# Reading a minibinder interface, mutation by mutation

A tryptophan projects from a helix of our target, a STAS/SEC14 domain-containing protein from Cyanobacteriota. What should a binder place around that broad ring, and against the helices, strands and loops beyond it?

Target sequence: MIEYRNNPNNNIVEISVEGKITEADFDHVIAQLKADIEKHGKLRILEEIRSFTGIDPIALWKDVRFGFAHVNDFTHAAVVADAKWMRTFAEAVSSVLSVEVKAFEASQIEAARTWLMNI

Starting minibinder, 90 residues in four helices: SNFKLKMNNITFTLLAAYAADPEGKTPEGRKLVIDTLKYLIDIAEKLKKLDKENMEILIKILELFLEAVKNGFSEEEQEKFGKELEKIKN

A model of the two together, with the target as the first chain:
Amino acid sequence: MIEYRNNPNNNIVEISVEGKITEADFDHVIAQLKADIEKHGKLRILEEIRSFTGIDPIALWKDVRFGFAHVNDFTHAAVVADAKWMRTFAEAVSSVLSVEVKAFEASQIEAARTWLMNI
Amino acid sequence: SNFKLKMNNITFTLLAAYAADPEGKTPEGRKLVIDTLKYLIDIAEKLKKLDKENMEILIKILELFLEAVKNGFSEEEQEKFGKELEKIKN
């Protein structure tokens, strides 16, 4: 399951991943991301990983293609994850991405929202 | 001149989350993670013509991840991977 949240008054979107991601879940989120990109231009995004128990292989490949197709559509990403290695990974990858990434613990989700708001 | 990979980080975040999950550690899940990492490494190799320095860093990060996944990606391998990543940042 992927939850999607947006706000008509700004260019910040949130996704929360819980359990298994199906192709239908991913297609729905991509449609919403494309609509918000069209409405607001470049987005700031919060990415929360609550739990993860699987992903359809087709959804994973669509995610890779979406990333390449929308190369300039994101400026900042807050990654909310409890595993330290995952936060370190997100920050290490940031050095080679055009997106500025900051990582937060699950208890810090409000700090992540505040960071995105104050850009 | 200074090309950076223009992709949101969600691809890397989802791949990392899946790799650590029990389903990502099944034979089928591990194969998917390994195949995806090899695909991303291949892309980064081809993108070196645009930005050799950043793509070499990305390839190193992805190769460390690939090796950790091949070794089972236990909590101990995840911690080891995290420590190796800290060395790259320095």
């Amino acid at each position: 399951m992927i939850e999607y949240r947006n706000n008509p008054n700004n260019n910040i979107v949130e996704i929360s991943v819980e359990g298994k991601i199906t192709e239908a879940d991913f297609d729905h989120v991509i449609a919403q991301l494309k609509a918000d990109i069209e409405k607001h231009g470049k987005l700031r995004i919060l990415e929360e990983i609550r739990s993860f128990t699987g992903i359809d292989p087709i959804a994973l490949w669509k995610d890779v293609r979406f990333g390449f197709a929308h190369v300039n559509d994101f400026t900042h990403a807050a990654v909310v994850a409890d595993a330290k290695w995952m936060r370190t990974f997100a920050e290490a990858v940031s050095s080679v991405l055009s997106v500025e990434v900051k990582a937060f613990e699950a208890s810090q989700i409000e700090a992540a929202r505040t960071w995105l708001m104050n850009i | 001149s200074n090309f950076k990979l223009k992709m949101n980080n969600i691809t890397f975040t989802l791949l990392a989350a899946y790799a650590a999950d029990p389903e990502g550690k099944t034979p089928e899940g591990r194969k998917l993670v390994i195949d995806t990492l090899k695909y991303l490494i291949d892309i980064a190799e081809k993108l070196k013509k645009l930005d050799k320095e950043n793509m070499e860093i990305l390839i190193k990060i992805l190769e460390l991840f690939l090796e950790a996944v091949k070794n089972g990606f236990s909590e101990e391998e995840q911690e080891k991977f995290g420590k190796e990543l800290e060395k790259i940042k320095n």

That tryptophan is the target's Trp85. Every gain, loss or tie discussed here is a computational estimate, and the structures too are computed rather than measured. Each candidate carries mutations in the binder and is compared with its parent, the best design up to that point.

## L32W + Q78W

What happens with tryptophans in binder helices 2 and 4? The modelled interaction gets much weaker. In the parent, Leu32 rests against target Pro57 and Leu60, while Gln78 lies against target Trp85 and hydrogen-bonds to it. The bulky rings may not fit, but the candidate cannot be placed reliably on the target, so this remains a guess.

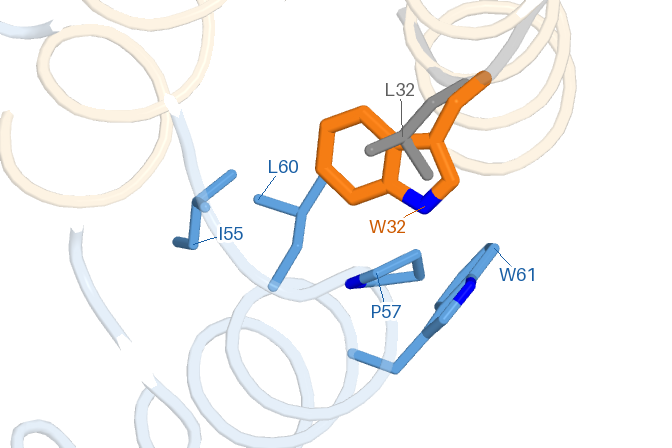
L32W is overlaid on the parent's pose near target Ile55, Pro57, Leu60 and Trp61, with the old side chain gray, the new one orange and target residues blue. In every panel, a dashed line is a polar contact in that particular model; some don't hold up in repeat predictions, and the text doesn't count them.

## I61V + F81V

And if helices 3 and 4 each receive a valine? This candidate is far inferior by the score. The parent's Ile61 meets target Phe89, Ala92 and Val93, and its Phe81 meets target Trp85 and Phe89. No dependable pose emerges for the candidate, though smaller side chains would plausibly leave this hydrophobic patch poorly covered.

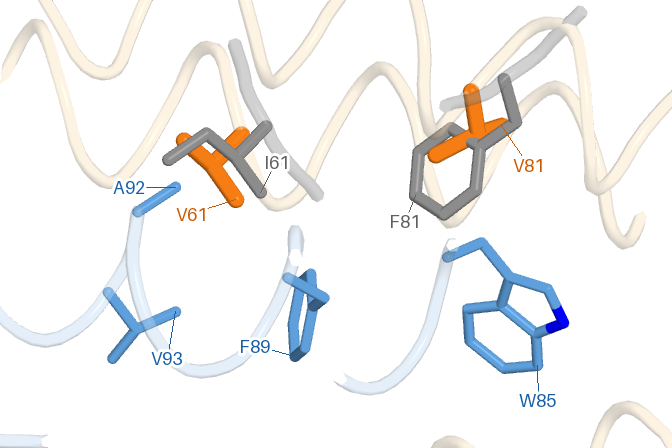
I61V + F81V is shown with target Trp85, Phe89, Ala92 and Val93.

## F73S + K89G

How about serine in a loop and glycine in helix 4? The modelled interaction weakens. Phe73 leans on target Trp85, while Lys89 forms a salt bridge with target Glu91 and touches Ala92. Neither replacement keeps a consistent contact, so either loss could be responsible.

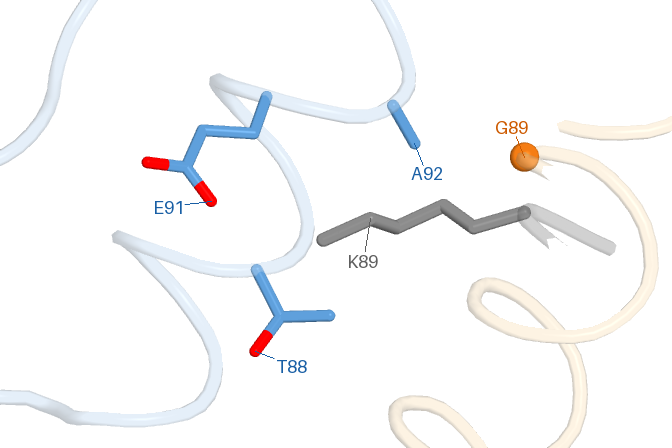
K89G appears beside target Thr88, Glu91 and Ala92.

## N9I + K89L

What if polar residues in helices 1 and 4 turn hydrophobic? The candidate is superior by the score and becomes the parent. Asn9 hydrogen-bonds to target Glu47 and touches Val101; Ile9 gives up that bond but nestles among target Ala90, Val93, Leu97 and Val101. Leu89 trades the salt bridge for packing against target Glu91 and Ala92. The nonpolar surroundings seem to suit isoleucine, although the two mutations cannot be credited separately.

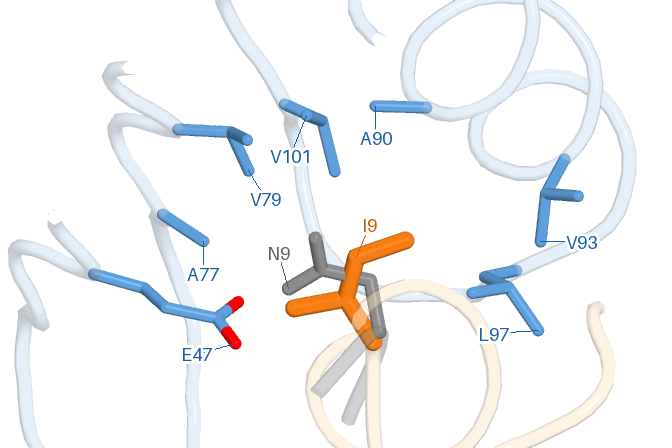
N9I is drawn among target Glu47, Ala77, Val79, Ala90, Val93, Leu97 and Val101.

## F12L + L58M

Does exchanging one hydrophobic residue for another matter in helices 1 and 3? The modelled interaction is about unchanged, and the parent stays. Leu12 touches target Phe89 and Val93, as Phe12 does. Met58 keeps leucine's contact with target Val96 and extends to Val93 and Leu97. This surface apparently accepts more than one nonpolar shape.

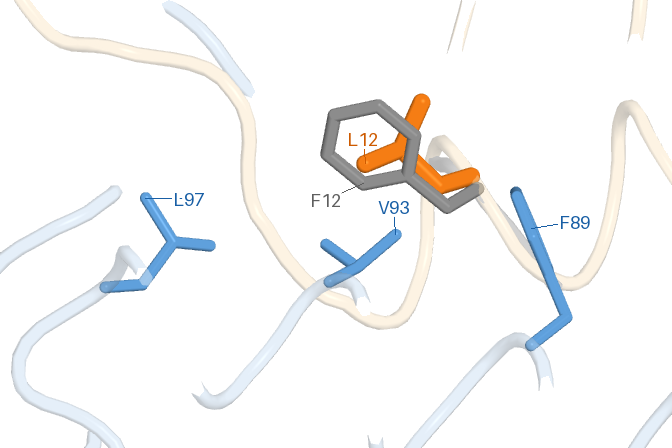
F12L faces target Phe89, Val93 and Leu97.

## E23L + Q78I

What follows when loop position 23 and helix 4 position 78 become hydrophobic? By the score, the result is far inferior. Glu23 lies against target Gly54, whereas Leu23 only grazes target Thr53. Ile78 still touches target Trp85 but cannot make glutamine's hydrogen bond. Elsewhere, binder Ile9 loses target Val93, and binder Ile57 loses target Val96. Polar character may matter at either mutated position.

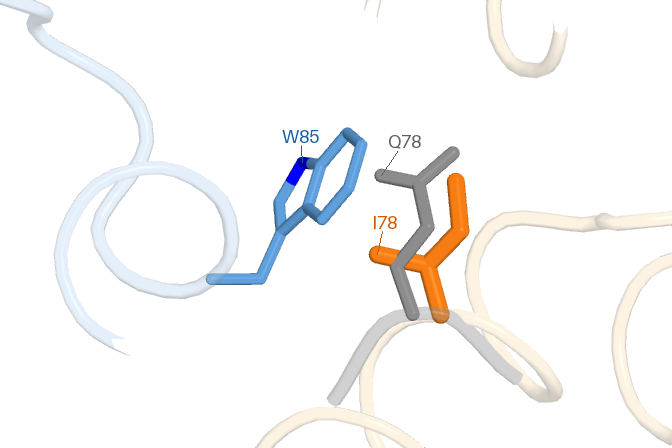
Q78I is shown next to target Trp85.

## I9V + I10M

Suppose the neighboring isoleucines of helix 1 become valine and methionine: what then? The candidate is level with the parent by the score and is not kept. Val9 retains target Ala90, Leu97 and Val101 but loses Val93. Met10 stays against target Glu47 and leaves Ile15. Both remain hydrophobic, which may preserve enough of the packing.

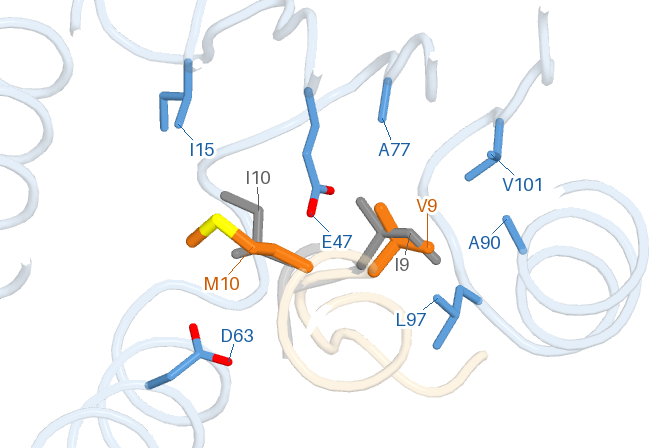
I9V + I10M is shown with target residues including Ile15, Glu47, Ala90, Leu97 and Val101.

## L14M + I43K

How do methionine in helix 1 and lysine in helix 2 fare? The modelled interaction holds steady, leaving the parent in place. Leu14 touches target Val17 and Ile21, while Met14 touches target Ile21, Phe52 and Asp63. Lys43 rests on target Phe68 as Ile43 does, perhaps using the hydrocarbon stretch of its side chain.

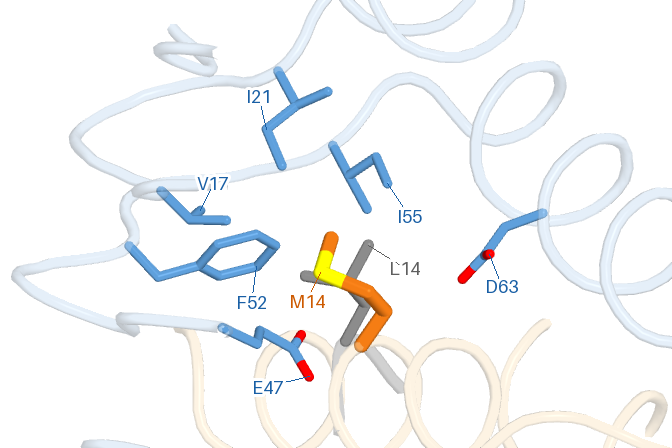
L14M sits among target Val17, Ile21, Glu47, Phe52, Ile55 and Asp63.

## L14F + A20L

What comes of enlarging two side chains on helix 1? A much weaker modelled interaction results. Phe14 keeps target Val17 and Ile21 and adds Ile15, Phe26 and Asp63. Leu20, like Ala20, touches target Trp85. Binder Asn8 and Ile10 meanwhile lose target Gly67 and Ile15, respectively. The extra bulk may prevent the helix from seating well, and touching more residues need not mean fitting better.

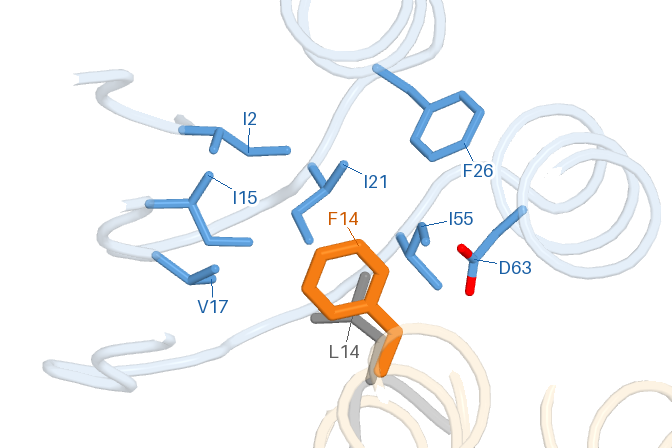
L14F is pictured with target residues including Ile15, Val17, Ile21, Phe26 and Asp63.

## D21S + E23Q

What if the loop after helix 1 sheds two negative charges? The modelled interaction gets stronger, and this candidate is the new parent. Ser21 keeps aspartate's contacts with target Phe52 and Thr53. Gln23 still touches target Gly54, and adds a main-chain hydrogen bond with Thr53 and a hydrogen bond to the backbone of Ile55. Binder Pro22 also meets target Thr53. The loop seems better seated, through either mutation or both.

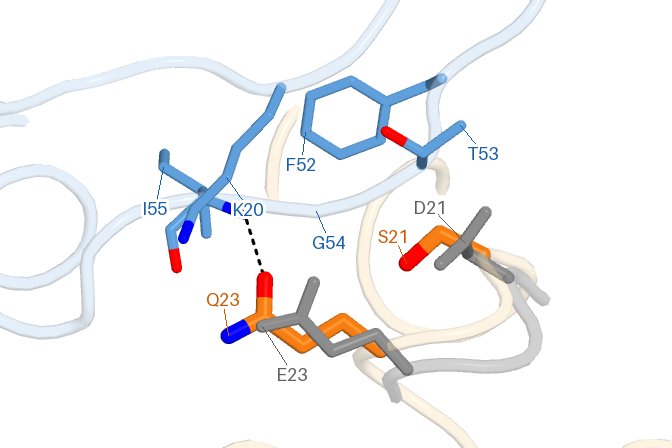
D21S + E23Q lies alongside target Lys20, Phe52, Thr53, Gly54 and Ile55.

## F81V + E86R

How does helix 4 respond to valine and arginine? The candidate is inferior by the score. Val81 keeps target Trp85 but loses phenylalanine's contact with Phe89. Glu86 forms a salt bridge with target Lys84, whereas Arg86 brings a positive charge close to that lysine. Reduced packing and charge repulsion are both reasonable explanations.

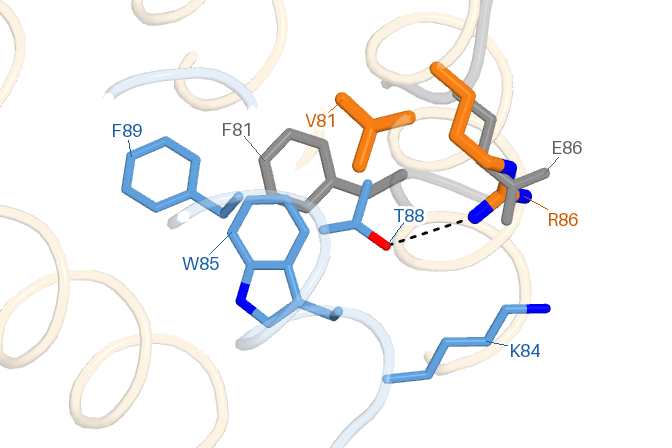
F81V + E86R is shown against target Lys84, Trp85, Thr88 and Phe89.

## F3K + I10F

What about lysine in the opening loop and phenylalanine in helix 1? The score finds them about equal to the parent, which stays. Position 3 has no lasting target contact in either form. Ile10 touches target Ile45 and Phe74, while Phe10 meets target Val17, Glu47 and Asp63. One set of contacts may simply offset the other.

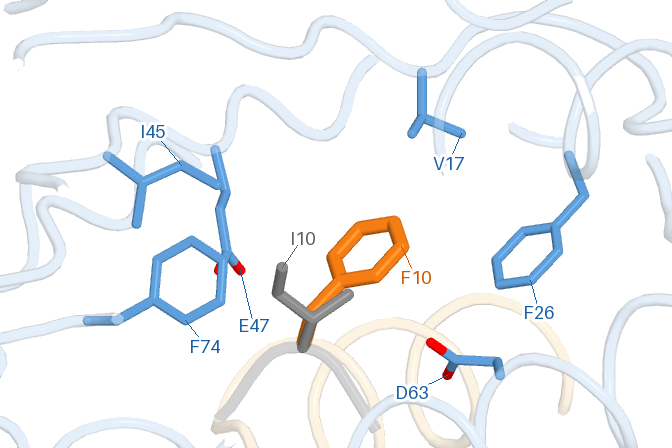
I10F is surrounded by target Val17, Phe26, Ile45, Glu47, Asp63 and Phe74.

## I10F + Q23E

And that same phenylalanine with glutamate at loop position 23? The modelled interaction is essentially the same, so neither mutation is kept. Phe10 again meets target Val17, Glu47 and Asp63. Glu23 retains the main-chain bond with target Thr53, loses the bond to Ile55 and gains a salt bridge with Lys20. This looks like a roughly even exchange of polar contacts.

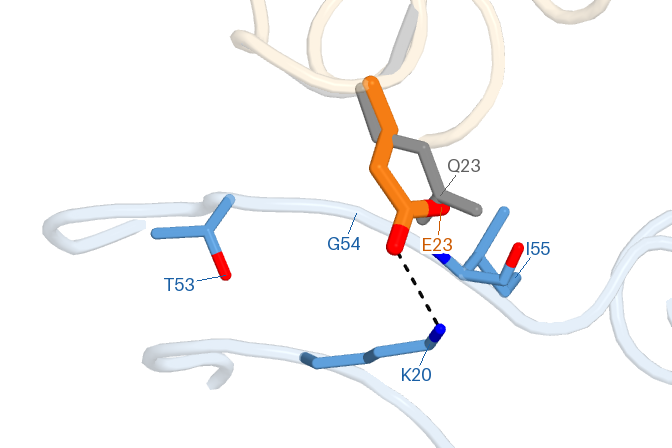
Q23E is drawn with target Lys20, Thr53, Gly54 and Ile55.

## N8I + L15G

What do isoleucine just before helix 1 and glycine within it do? They make the modelled interaction far weaker. Ile8 keeps asparagine's contact with target Phe74 and adds Gly67. Leu15 rests against target Leu60, a contact that vanishes with glycine. Glycine also tends to destabilize helices, making it a plausible culprit, though its effect is not isolated.

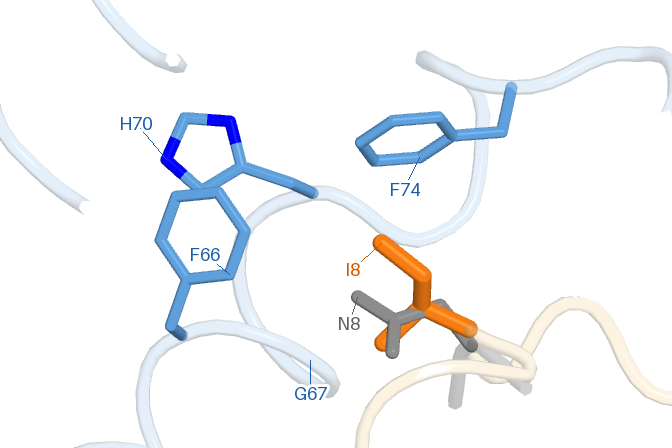
N8I appears near target Phe66, Gly67, His70 and Phe74.

## K6F + P22S

Where do mutations in the loops on either side of helix 1 leave us? This pair is inferior by the score. Lys6 touches target Val71 and Pro22 touches target Thr53, but neither replacement stays in contact with the target. Removing proline may also loosen its loop.

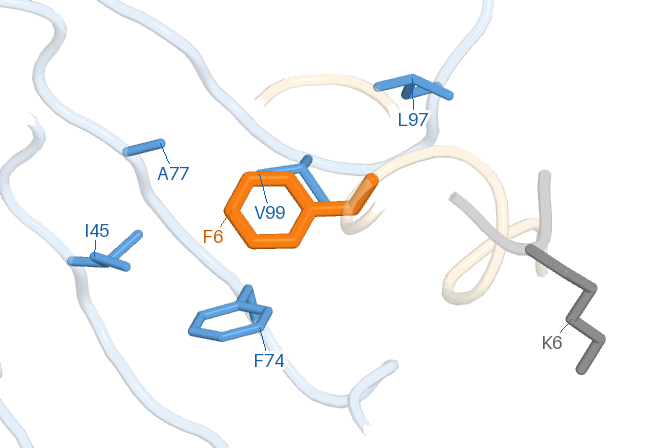
K6F is shown with the parent overlaid on the candidate's pose, near target Ile45, Phe74, Ala77, Leu97 and Val99.

## M7V + F73W

What if one loop residue shrinks while another grows? The modelled interaction gets weaker. Val7 retains methionine's contact with target Phe68 and adds Gly67, and Trp73 lies against target Trp85 as Phe73 does. These contacts do not explain the decline.

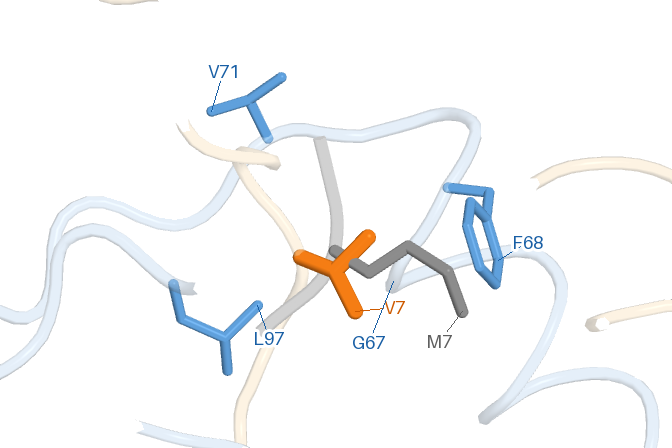
M7V is pictured with target Gly67, Phe68, Val71 and Leu97.

## Q23E + T36V

How does glutamate at loop position 23 fare alongside valine in helix 2? The candidate is superior by the score, and both mutations are carried forward. Glu23 again trades the bond to target Ile55 for a salt bridge with Lys20, and binder Ser21 gains a hydrogen bond to the backbone of target Thr53. Thr36 only brushes target Leu60 and Val64, whereas Val36 settles against target Leu60 and Trp61.

Valine has a methyl group in place of threonine's hydroxyl, which should suit these nonpolar neighbors. The earlier tie involving Q23E points toward Val36 as the contributor, but T36V is never tested alone.

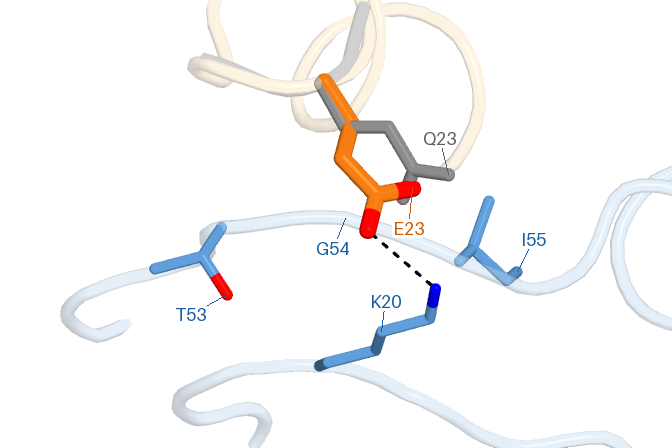
Q23E is seen beside target Lys20, Thr53, Gly54 and Ile55.

## T13F + P22D

What happens with phenylalanine in helix 1 and aspartate in the following loop? The modelled interaction weakens. Thr13 hydrogen-bonds to target Glu47 and touches Val79. Phe13 spreads across target Glu47, Ile49, Val79, Ala81 and Met86 but cannot supply that bond. Asp22 loses proline's contact with target Thr53, and binder Ser21 loses its hydrogen bond there. These losses may outweigh the added packing.

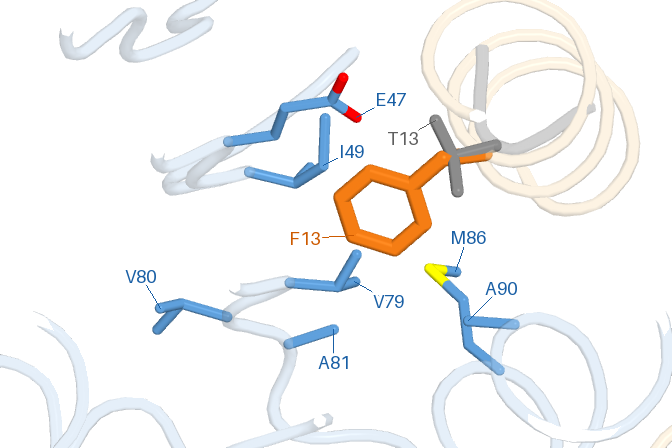
T13F is shown among target residues including Glu47, Ile49, Val79, Ala81 and Met86.

## What does this target want from a binder?

The best design overall is the Q23E + T36V candidate. It differs from the start by N9I + D21S + T36V + K89L, since position 23 has returned to glutamate. It is far superior to the start by the score, and its interface is predicted with confidence.

Final sequence: SNFKLKMNIITFTLLAAYAASPEGKTPEGRKLVIDVLKYLIDIAEKLKKLDKENMEILIKILELFLEAVKNGFSEEEQEKFGKELEKILN

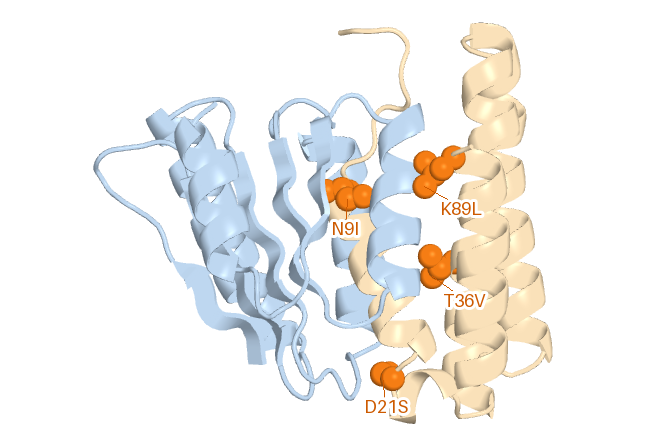
The whole final complex shows the target in pale blue and the binder in pale orange, with side chains that differ from the start as orange spheres.

The predictions favor broad hydrophobic cover of the target helix bearing Trp85, Phe89 and Val93, supplied by binder Ile9, Phe12, Ile61, Phe73 and Phe81, with Leu89 against target Glu91 and Ala92. They also favor modest aliphatic side chains at binder positions 32 and 36, facing target Leu60 and Trp61. Binder positions 9, 10, 12, 14 and 58 accept some nonpolar alternatives.

Around this packing, the favored design places specific polar partners: binder Thr13 with target Glu47, binder Gln78 with target Trp85, and binder Glu86 with target Lys84. The binder loop along target Thr53 does well with Ser21, Pro22 and either glutamate or glutamine at 23.

Because the mutations come in pairs, warnings about single positions are inferences. With that caution, the predictions disfavor shrinking the binder's hydrophobic residues at 15, 61, 73 and 81, adding bulk at 14 and 20 or at 32 and 78 together, replacing the hydrogen-bonding side chains at 13 and 78 with hydrophobic ones, and setting a positive charge beside target Lys84.